Student: The target is an anti-sigma factor antagonist from Deferribacterales, perhaps one domain of it.
Target sequence: MWEYKNEGGITTVITPPKSINYDTLEDFRKLVRELAESGCVKAVINMNRTIYIDSSGLGTLVKAAADLRHSGGDLRLAAVSPGITDILRITSLHKVLKVYKDTESALKSYG
The binder is a nanobody, numbered sequentially along its chain.
Starting binder sequence: EVQLVESGGGLVQPGGSLRLSCVGSGRLNEILAIGWYRQAPGQEPEFLARIIVGGLLDYADSVKGRFTISRDLAKSTVYLQMDYLKPEDTAVYYCNALLTTRLSHAWGQGTQVTVSS

Folding the sequences together gives this model.
């Protein structure tokens, strides 16, 4: 289950399930669309419970980041596991997705 | 499992062009990145280009401007368009996929490209 909480103004913390895969990604796409339409365009993805992500999940995060950037915001990752960090590095997606140690750091990055 | 089959190699004159194809089958949702390497006799394999999940393209500096990677999702096929070929492009060209499972790789059998007068 994807959970989310507004952290004030236009910033939202989103918490994915244990596994980010094809079956649950439509809920996330809908959420990002709703956030963009409402002007809540600064997102933090709290990955502290996430241990698995497939190619569909990664592609969706990259697209969501691009979409939010076009709306003047961003999508930033926090608390990413070592295994998923390795995936980001070997795919060079760490050059496209900003990653922070924890949600506090990611929230502060928005200023 | 993911299987990759290359085609399109052959003999071409310097300055010519070739288009390589890589058809994928199997568990394609496991693919994080797919692209091309080449290996000339007595040399280490050289990365050329890849498409990363999310649509990002990555090229080796040595081939920027001459090689173009593209994808036809309906045909599960990745292409490498090679223009302005030089004798030093002579090599076996391999399709390679990086997979989510154990960050392992699937390799094709390779296709020979020979650039010679």
């Amino acid at each position: 289950m994807w959970e989310y909480k507004n952290e004030g103004g236009i910033t939202t913390v989103i918490t994915p399930p244990k596994s980010i895969n094809y079956d649950t990604l439509e809920d996330f796409r809908k959420l990002v669309r709703e956030l963009a339409e409402s002007g809540c365009v600064k997102a933090v993805i709290n990955m502290n419970r996430t241990i698995y992500i497939d190619s569909s999940g990664l592609g969706t995060l990259v697209k969501a980041a691009a979409d939010l950037r076009h709306s003047g915001g961003d999508l930033r990752l926090a608390a990413v596991s070592p295994g998923i960090t390795d995936i980001l590095r070997i795919t060079s997606l760490h050059k496209v997705l900003k990653v922070y140690k924890d949600t506090e750091s990611a929230l502060k990055s928005y200023g | 499992e993911v299987q990759l089959v290359e085609s399109g190699g052959g003999l071409v004159q310097p300055g010519g062009s070739l288009r390589l194809s890589c058809v994928g089958s199997g568990r394609l949702n496991e693919i994080l990145a797919i692209g091309w390497y080449r290996q000339a006799p007595g040399q280490e394999p050289e990365f050329l280009a890849r498409i990363i999940v999310g649509g990002l393209l990555d090229y080796a500096d040595s081939v920027k401007g001459r090689f173009t990677i593209s994808r036809d999702l309906a045909k599960s096929t990745v292409y490498l368009q090679m223009d302005y070929l030089k004798p030093e492009d002579t090599a076996v060209y391999y399709c390679n996929a990086l997979l989510t499972t154990r960050l392992s790789h699937a390799w094709g059998q390779g296709t020979q490209v020979t650039v010679s007068s």
Which part of the target is in play?

Tutor: A patch made of helices and the loops beside them. The helical residues are Ser55, Leu58, Gly59, Val62, Lys63, Asp86, Ile87, Ile90, Thr91, Leu93, Lys95 and Val96; Tyr52, Ile53, Asp54 and Ser92 lie in loops. Much of this surface is greasy, with some polar groups around it. The starting binder has no confidently predicted placement there. Structures and outcomes alike are computed, read from modelled complexes and not measured, so whether any design really binds is unknown.

Student: The first design joins p.Ile31His in CDR1 to p.Arg50Ser in CDR2. How does it compare with the start?

Tutor: It is predicted to bind more weakly, so the start remains the running best. Neither residue has a trustworthy position against the target before or after the change, so the contacts can't explain the drop or divide it between the two mutations.

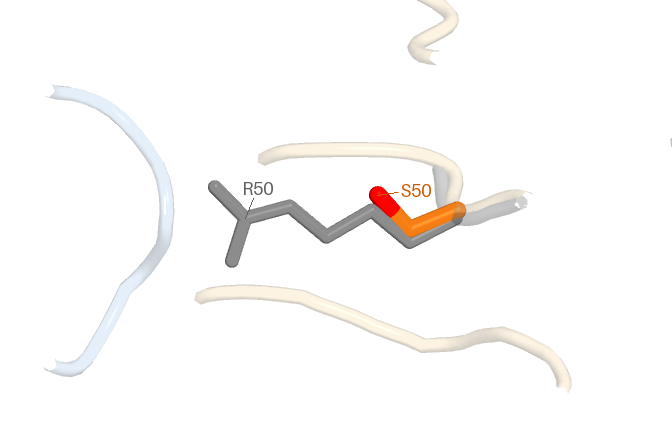
Close-up of p.Arg50Ser, with the old binder laid onto the new pose, the old side chain gray and the new one orange; target residues would be blue, but none is close enough to be drawn. The close-ups each come from a single predicted structure, whose polar contacts are dashed; the text goes by what most predictions agree on, which may be fewer bonds.

Student: Next is p.Gly55Ile, alone, in CDR2. Glycine has no side chain, so this adds a greasy one. What happens?

Tutor: Predicted affinity rises by a large margin, and Ile55 is carried forward. The binder now has a confident predicted placement, with Ile55 resting against the target's Gly59 and Val62. A likely reason is that isoleucine offers this greasy patch a hydrophobic surface that glycine lacks.

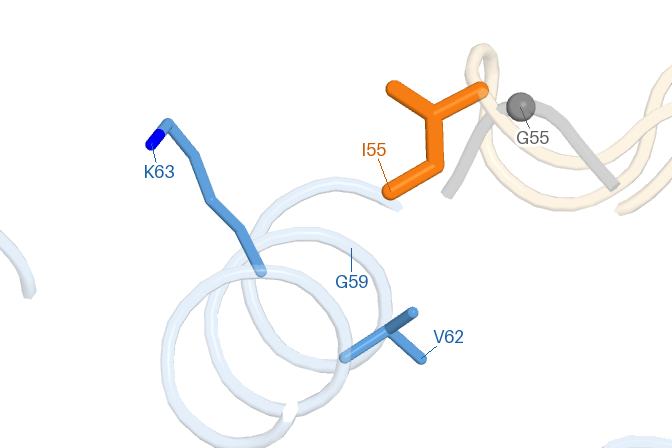
Close-up of p.Gly55Ile, with target residues Gly59, Val62 and Lys63.

Student: On that background, p.Leu56Val in CDR2 comes with p.Thr100Gly in CDR3. Both side chains shrink. Does the design tolerate it?

Tutor: No, it scores far below the running best, which stays unchanged. Before the change, Leu56 packs against the target's Val62, while Thr100 makes only slight contact with Tyr52 and Ile53. Afterward, neither position is placed with confidence. Losing side-chain bulk at both may weaken the predicted interface, but the pair doesn't show which loss matters more.

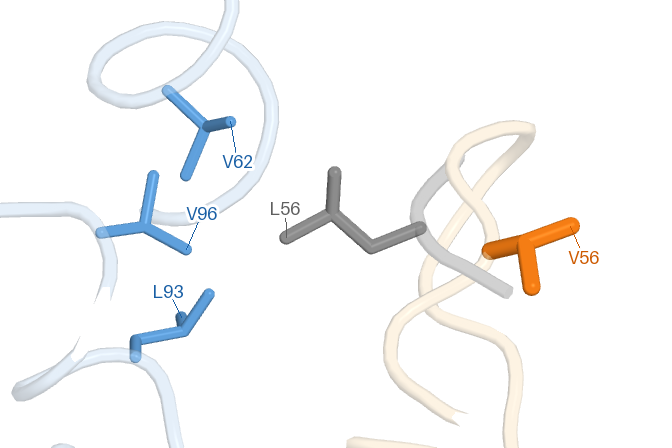
Close-up of p.Leu56Val, with target residues Val62, Leu93 and Val96.

Student: What about p.Ile55Leu, which swaps one hydrophobic residue for another of the same size?

Tutor: It is predicted to be harmless: the design scores level with the running best, which keeps Ile55. Leu55 still covers Gly59 and Val62, and the neighboring Leu56 picks up a contact with Val96. Equal size and similar greasiness probably make the two residues interchangeable here.

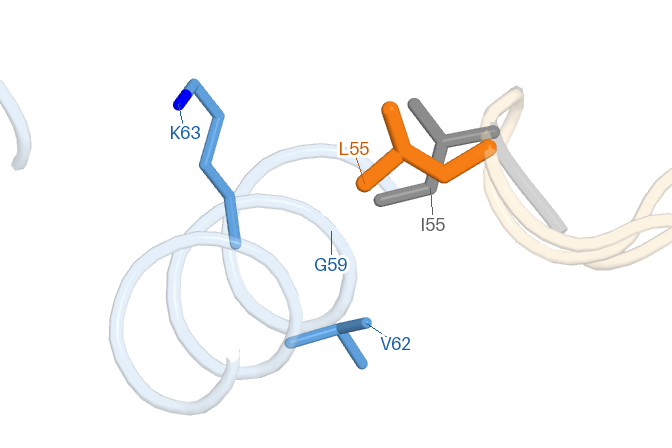
Close-up of p.Ile55Leu, with target residues Gly59, Val62 and Lys63.

Student: Now two leucines become isoleucines: p.Leu32Ile in CDR1 + p.Leu103Ile in CDR3. Is that just as neutral?

Tutor: This time the design is predicted to bind more weakly, and it isn't adopted. Leu32 touches the target's Ser55, Ile87 and Thr91; Ile32 loses Ser55. Leu103 touches Asp86, Ile87 and Ile90; Ile103 loses Asp86. Elsewhere, Arg50 gives up a hydrogen bond to Ser92, and Ile55 its contact with Val62. Size and greasiness hardly change, so the branched shape of isoleucine may suit one or both places less well. The pair can't say which.

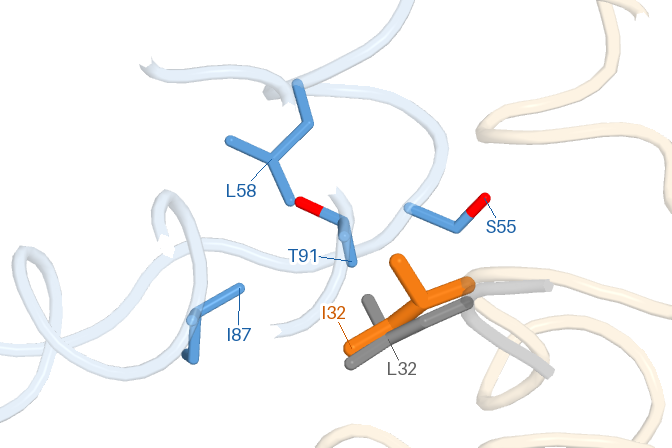
Close-up of p.Leu32Ile, with target residues Ser55, Leu58, Ile87 and Thr91.

Student: Then p.Arg50Tyr in CDR2 + p.Leu98Phe in CDR3. Two aromatic rings arrive and a positive charge leaves. Where does that land?

Tutor: Far below the running best, so both originals stay. In the running best, the Arg50 side chain hydrogen-bonds to the backbone of Ile90 and to Ser92, and packs against Thr91. Leu98 sits against Ile90. With both mutations, neither position has a confident placement. Tyrosine may be a poor stand-in for arginine's long, charged, hydrogen-bonding side chain, though Phe98 could be equally to blame.

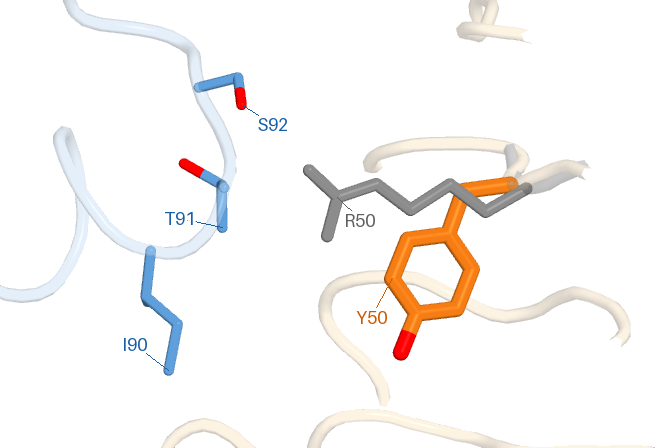
Close-up of p.Arg50Tyr, laid onto the earlier design's pose, with target residues Ile90, Thr91 and Ser92.

Student: Position 32 comes up again, with p.Leu32Tyr in CDR1 + p.Thr100Gln in CDR3. Both new side chains are larger and can hydrogen-bond. Is that useful?

Tutor: Together they are predicted to be helpful, and both join the running best. Tyr32 keeps the contacts with Ser55, Ile87 and Thr91, adds Asp54 and Leu58, and hydrogen-bonds to the backbone of Ile53. Thr100 only grazes Tyr52 and Ile53, whereas Gln100 hydrogen-bonds to Tyr52 and packs on Asp54. Leu56 also gains Val96, while Ile55 loses Val62. The extra reach and polar groups plausibly suit this mixed part of the target, but the gain belongs to the pair.

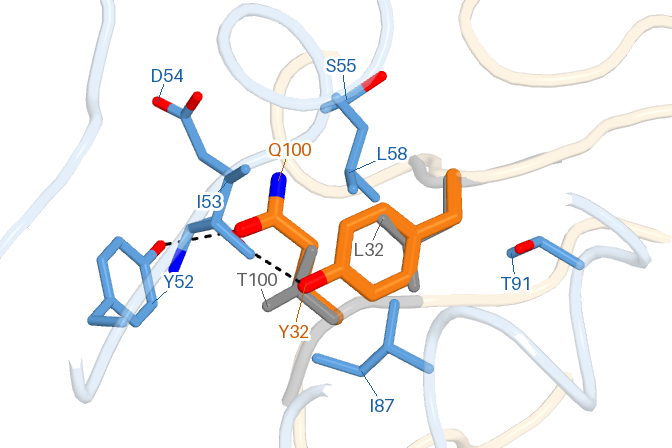
Close-up of p.Leu32Tyr + p.Thr100Gln, with target residues Tyr52, Ile53, Asp54, Ser55, Leu58, Ile87 and Thr91.

Student: Would a ring also work at position 56? The mutation is p.Leu56Phe, on its own.

Tutor: It is predicted to be strongly harmful, so Leu56 stays. Leucine touches both Val62 and Val96 of the target; phenylalanine keeps only Val96. Val53 of the binder gains Leu93, which evidently doesn't make up for it. Phenylalanine is still greasy, so its larger, rigid ring may simply fit poorly here.

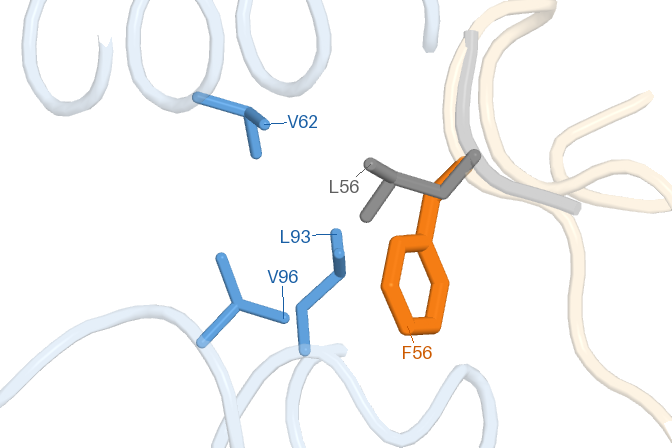
Close-up of p.Leu56Phe, with target residues Val62, Leu93 and Val96.

Student: Back in CDR1, p.Ile31Thr trades a greasy side chain for a smaller polar one. Better or worse?

Tutor: Predicted affinity rises, and Thr31 is carried forward. The contact at this position is the same either way: the binder's backbone, not the side chain, hydrogen-bonds to Ser55. Elsewhere, Val53 gains Leu93 and Ile55 regains Val62, while Tyr32 loses Thr91. The mutation stands alone, so it earns the credit, but these contacts don't clearly explain why it helps.

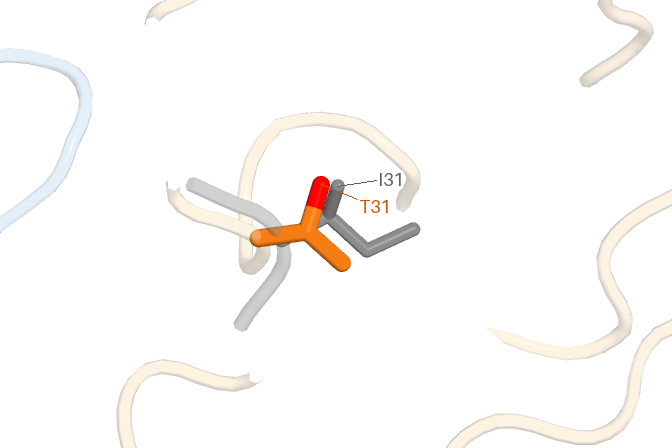
Close-up of p.Ile31Thr, where no target residue is close enough to be drawn.

Student: The next design holds p.Tyr32Phe in CDR1 + p.Ile55Thr in CDR2. One loses a hydroxyl, the other some greasiness. What follows?

Tutor: The design scores below the running best, so Tyr32 and Ile55 remain. Phe32 still packs on Asp54, Ser55, Leu58 and Ile87, but the hydrogen bond to the backbone of Ile53 is gone, since phenylalanine has no hydroxyl. Thr55 only brushes Gly59 and Val62, where Ile55 packs firmly. Either loss could contribute, and their shares can't be separated.

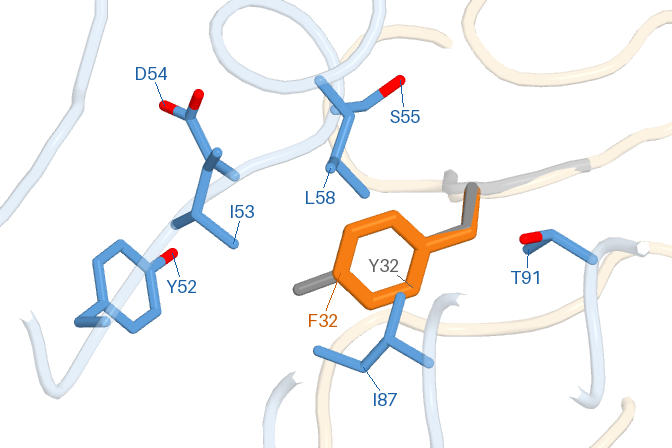
Close-up of p.Tyr32Phe, with target residues Tyr52, Ile53, Asp54, Ser55, Leu58, Ile87 and Thr91.

Student: Now p.Asp58Glu in CDR2 + p.Arg102Gly in CDR3. The first keeps its charge and gets longer; the second loses both charge and side chain. Does the pair help?

Tutor: Yes, it is predicted to bind more tightly, and both changes are kept. Asp58 has no steady contact with the target, but Glu58 hydrogen-bonds to Ser92, perhaps because its side chain is longer. Position 102 has no steady contact before or after. Tyr32 also regains Thr91. The new hydrogen bond makes Glu58 the easier change to explain, but nothing here isolates it from Gly102.

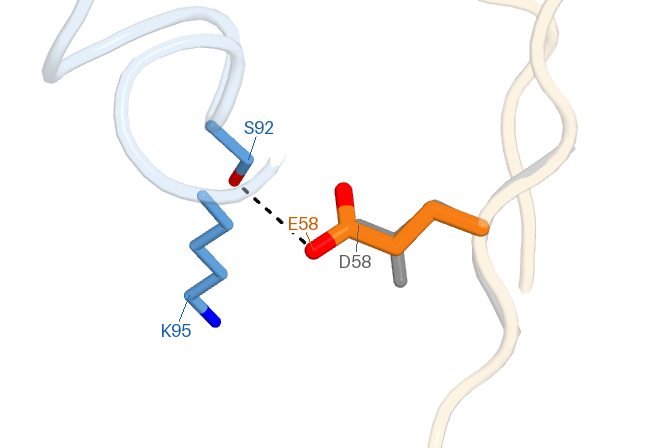
Close-up of p.Asp58Glu, with target residues Ser92 and Lys95.

Student: What does p.Ile52Tyr do, alone in CDR2?

Tutor: Predicted affinity falls steeply, and Ile52 stays. Isoleucine packs against the target's Thr91 and Leu93; with tyrosine, the position is no longer confidently placed. The likeliest reason is size, as the bulky ring may not fit in the space that isoleucine fills.

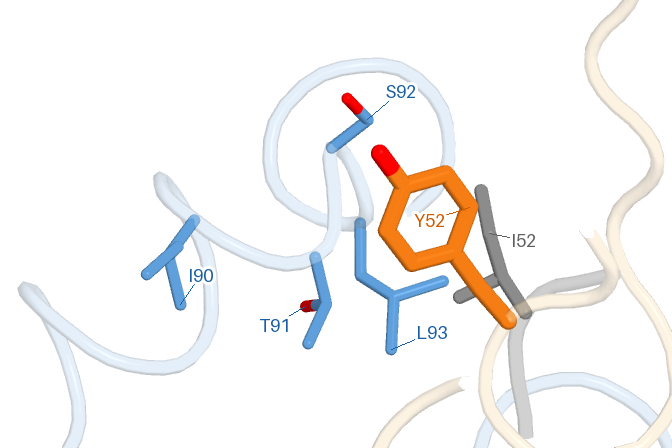
Close-up of p.Ile52Tyr, with target residues Ile90, Thr91, Ser92 and Leu93.

Student: And p.Leu103Gly in CDR3, which removes a whole side chain?

Tutor: It is predicted to be harmful, so the running best keeps Leu103. Leucine packs on Asp86, Ile87 and Ile90, while glycine retains just a faint touch on Ile90. Gln100 also loses its hydrogen bond to Tyr52. Here the mutation acts alone, and the loss of hydrophobic surface is a reasonable explanation.

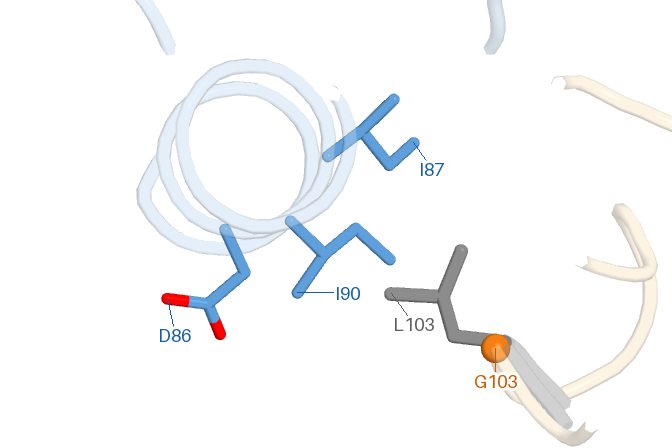
Close-up of p.Leu103Gly, with target residues Asp86, Ile87 and Ile90.

Student: Two conservative swaps follow: p.Ile55Val in CDR2 + p.Leu98Met in CDR3. All four residues are hydrophobic. Does that keep the design level?

Tutor: Surprisingly, it scores far below the running best and is dropped. Val55 still covers Gly59 and Val62 and even adds Lys63, and Met98 still packs on Ile90. The losses are elsewhere: Glu58 no longer hydrogen-bonds to Ser92, and Leu103 lets go of Asp86 and Ile90. The contacts at the mutated positions don't explain so large a fall.

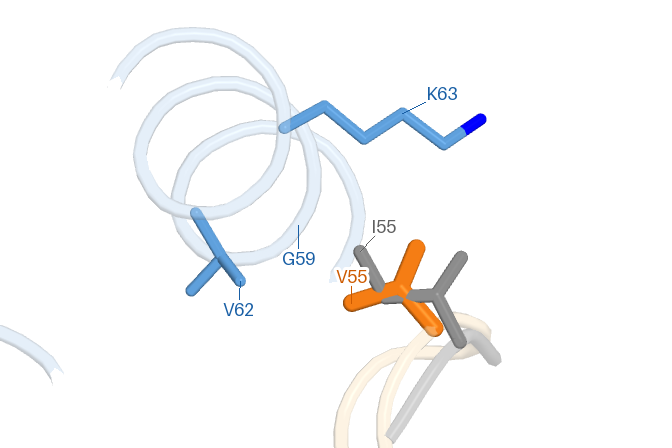
Close-up of p.Ile55Val, with target residues Gly59, Val62 and Lys63.

Student: Valine returns at 55, this time with a polar partner: p.Ile52Asn + p.Ile55Val, both in CDR2. How does it fare?

Tutor: It is predicted to bind more weakly, so both isoleucines stay. Asn52 gains a hydrogen bond to the backbone of Thr91 and still packs on that residue, but loses Leu93. Val55 keeps Val62 and trades Gly59 for Lys63. Arg50 loses Thr91, Leu103 loses Ile90, and Leu56 exchanges Val62 for Leu93. Polar asparagine may be a poor match for greasy Leu93, though Val55 may share the blame.

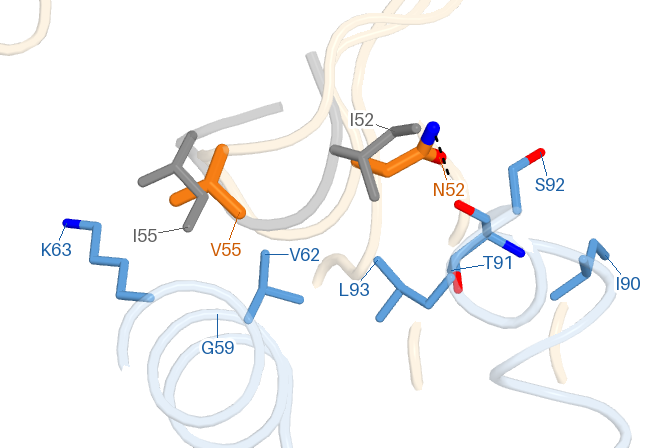
Close-up of p.Ile52Asn + p.Ile55Val, with target residues Gly59, Val62, Lys63, Ile90, Thr91, Ser92 and Leu93.

Student: Position 98 is then tested by itself, with p.Leu98Val in CDR3. Is the shorter side chain enough?

Tutor: Not according to the prediction: the design scores below the running best, and Leu98 stays. Val98 still packs on Ile90, but Glu58 loses its hydrogen bond to Ser92. Valine's smaller greasy surface may matter, although the contact at position 98 itself looks preserved.

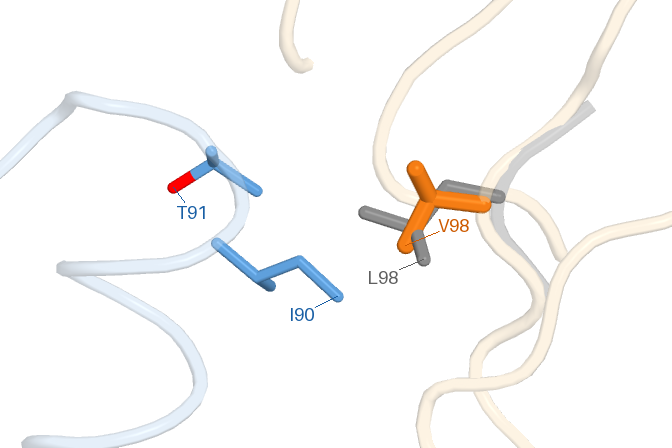
Close-up of p.Leu98Val, with target residues Ile90 and Thr91.

Student: Last, p.Tyr32Gly in CDR1 + p.Leu103Phe in CDR3. One side chain vanishes and the other becomes a ring. What is the result?

Tutor: Predicted affinity falls sharply, and neither mutation is adopted. Tyr32 hydrogen-bonds to the backbone of Ile53 and packs on Asp54, Ser55, Leu58, Ile87 and Thr91; Leu103 packs on Asp86, Ile87 and Ile90. Neither new residue has a confident placement. Glycine cannot replace the tyrosine's ring or hydroxyl, which probably hurts, but the share due to Phe103 is unknown.

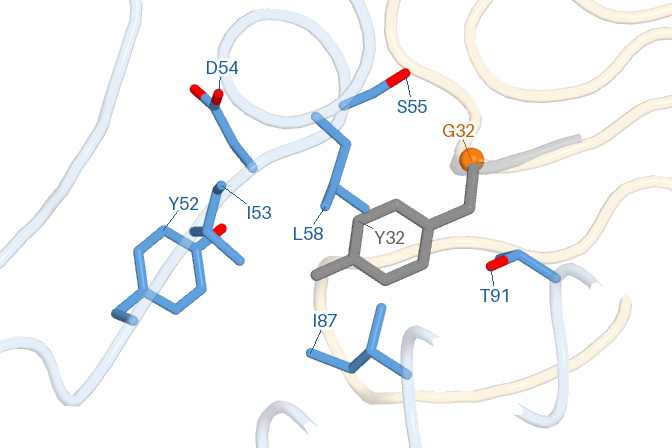
Close-up of p.Tyr32Gly, laid onto the earlier design's pose, with target residues Tyr52, Ile53, Asp54, Ser55, Leu58, Ile87 and Thr91.

Student: So which design ends up best overall?

Tutor: The one with p.Ile31Thr + p.Leu32Tyr + p.Gly55Ile + p.Asp58Glu + p.Thr100Gln + p.Arg102Gly. It scores far above the start, and its predicted interface is confident.
Best design sequence: EVQLVESGGGLVQPGGSLRLSCVGSGRLNETYAIGWYRQAPGQEPEFLARIIVGILLEYADSVKGRFTISRDLAKSTVYLQMDYLKPEDTAVYYCNALLQTGLSHAWGQGTQVTVSS

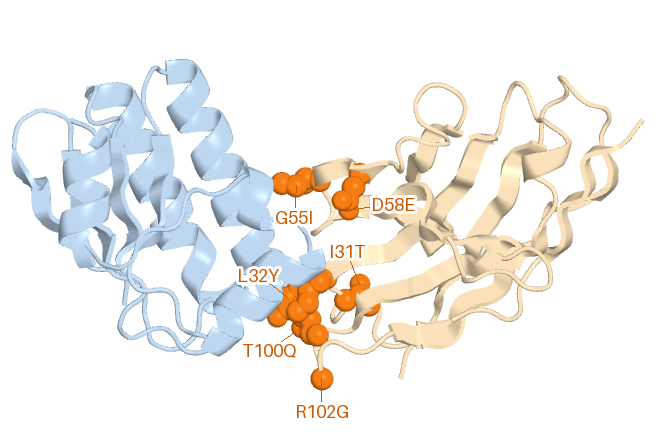
The whole complex of the best design, target pale blue and binder pale orange, with the side chains that differ from the start as orange spheres.

Student: What does this target want from a binder?

Tutor: The predictions favor a greasy core with polar contacts around it. In CDR2, position 55 wants isoleucine or leucine; glycine is far worse, and threonine and valine appear only in weaker pairs. Leu56 and Ile52 also belong to the core, and an aromatic ring at either is predicted to be very costly. In CDR3, keep Leu98 and Leu103: valine at 98 and glycine at 103 each do harm alone, and the other replacements tried there all sit in losing pairs.

For the polar contacts, Tyr32 offers both a ring and a hydroxyl, and Arg50 reaches Ile90's backbone and Ser92. Replacements for either residue fare worse, though always alongside a second mutation. Gln100 and Glu58 add plausible hydrogen bonds, but each arrived with a partner, so their own worth is unproven. Thr31 is favored over isoleucine for reasons the contacts leave open. Above all, avoid stripping away hydrophobic side chains, forcing rings into positions 52 and 56, or assuming that a similar residue is a safe swap.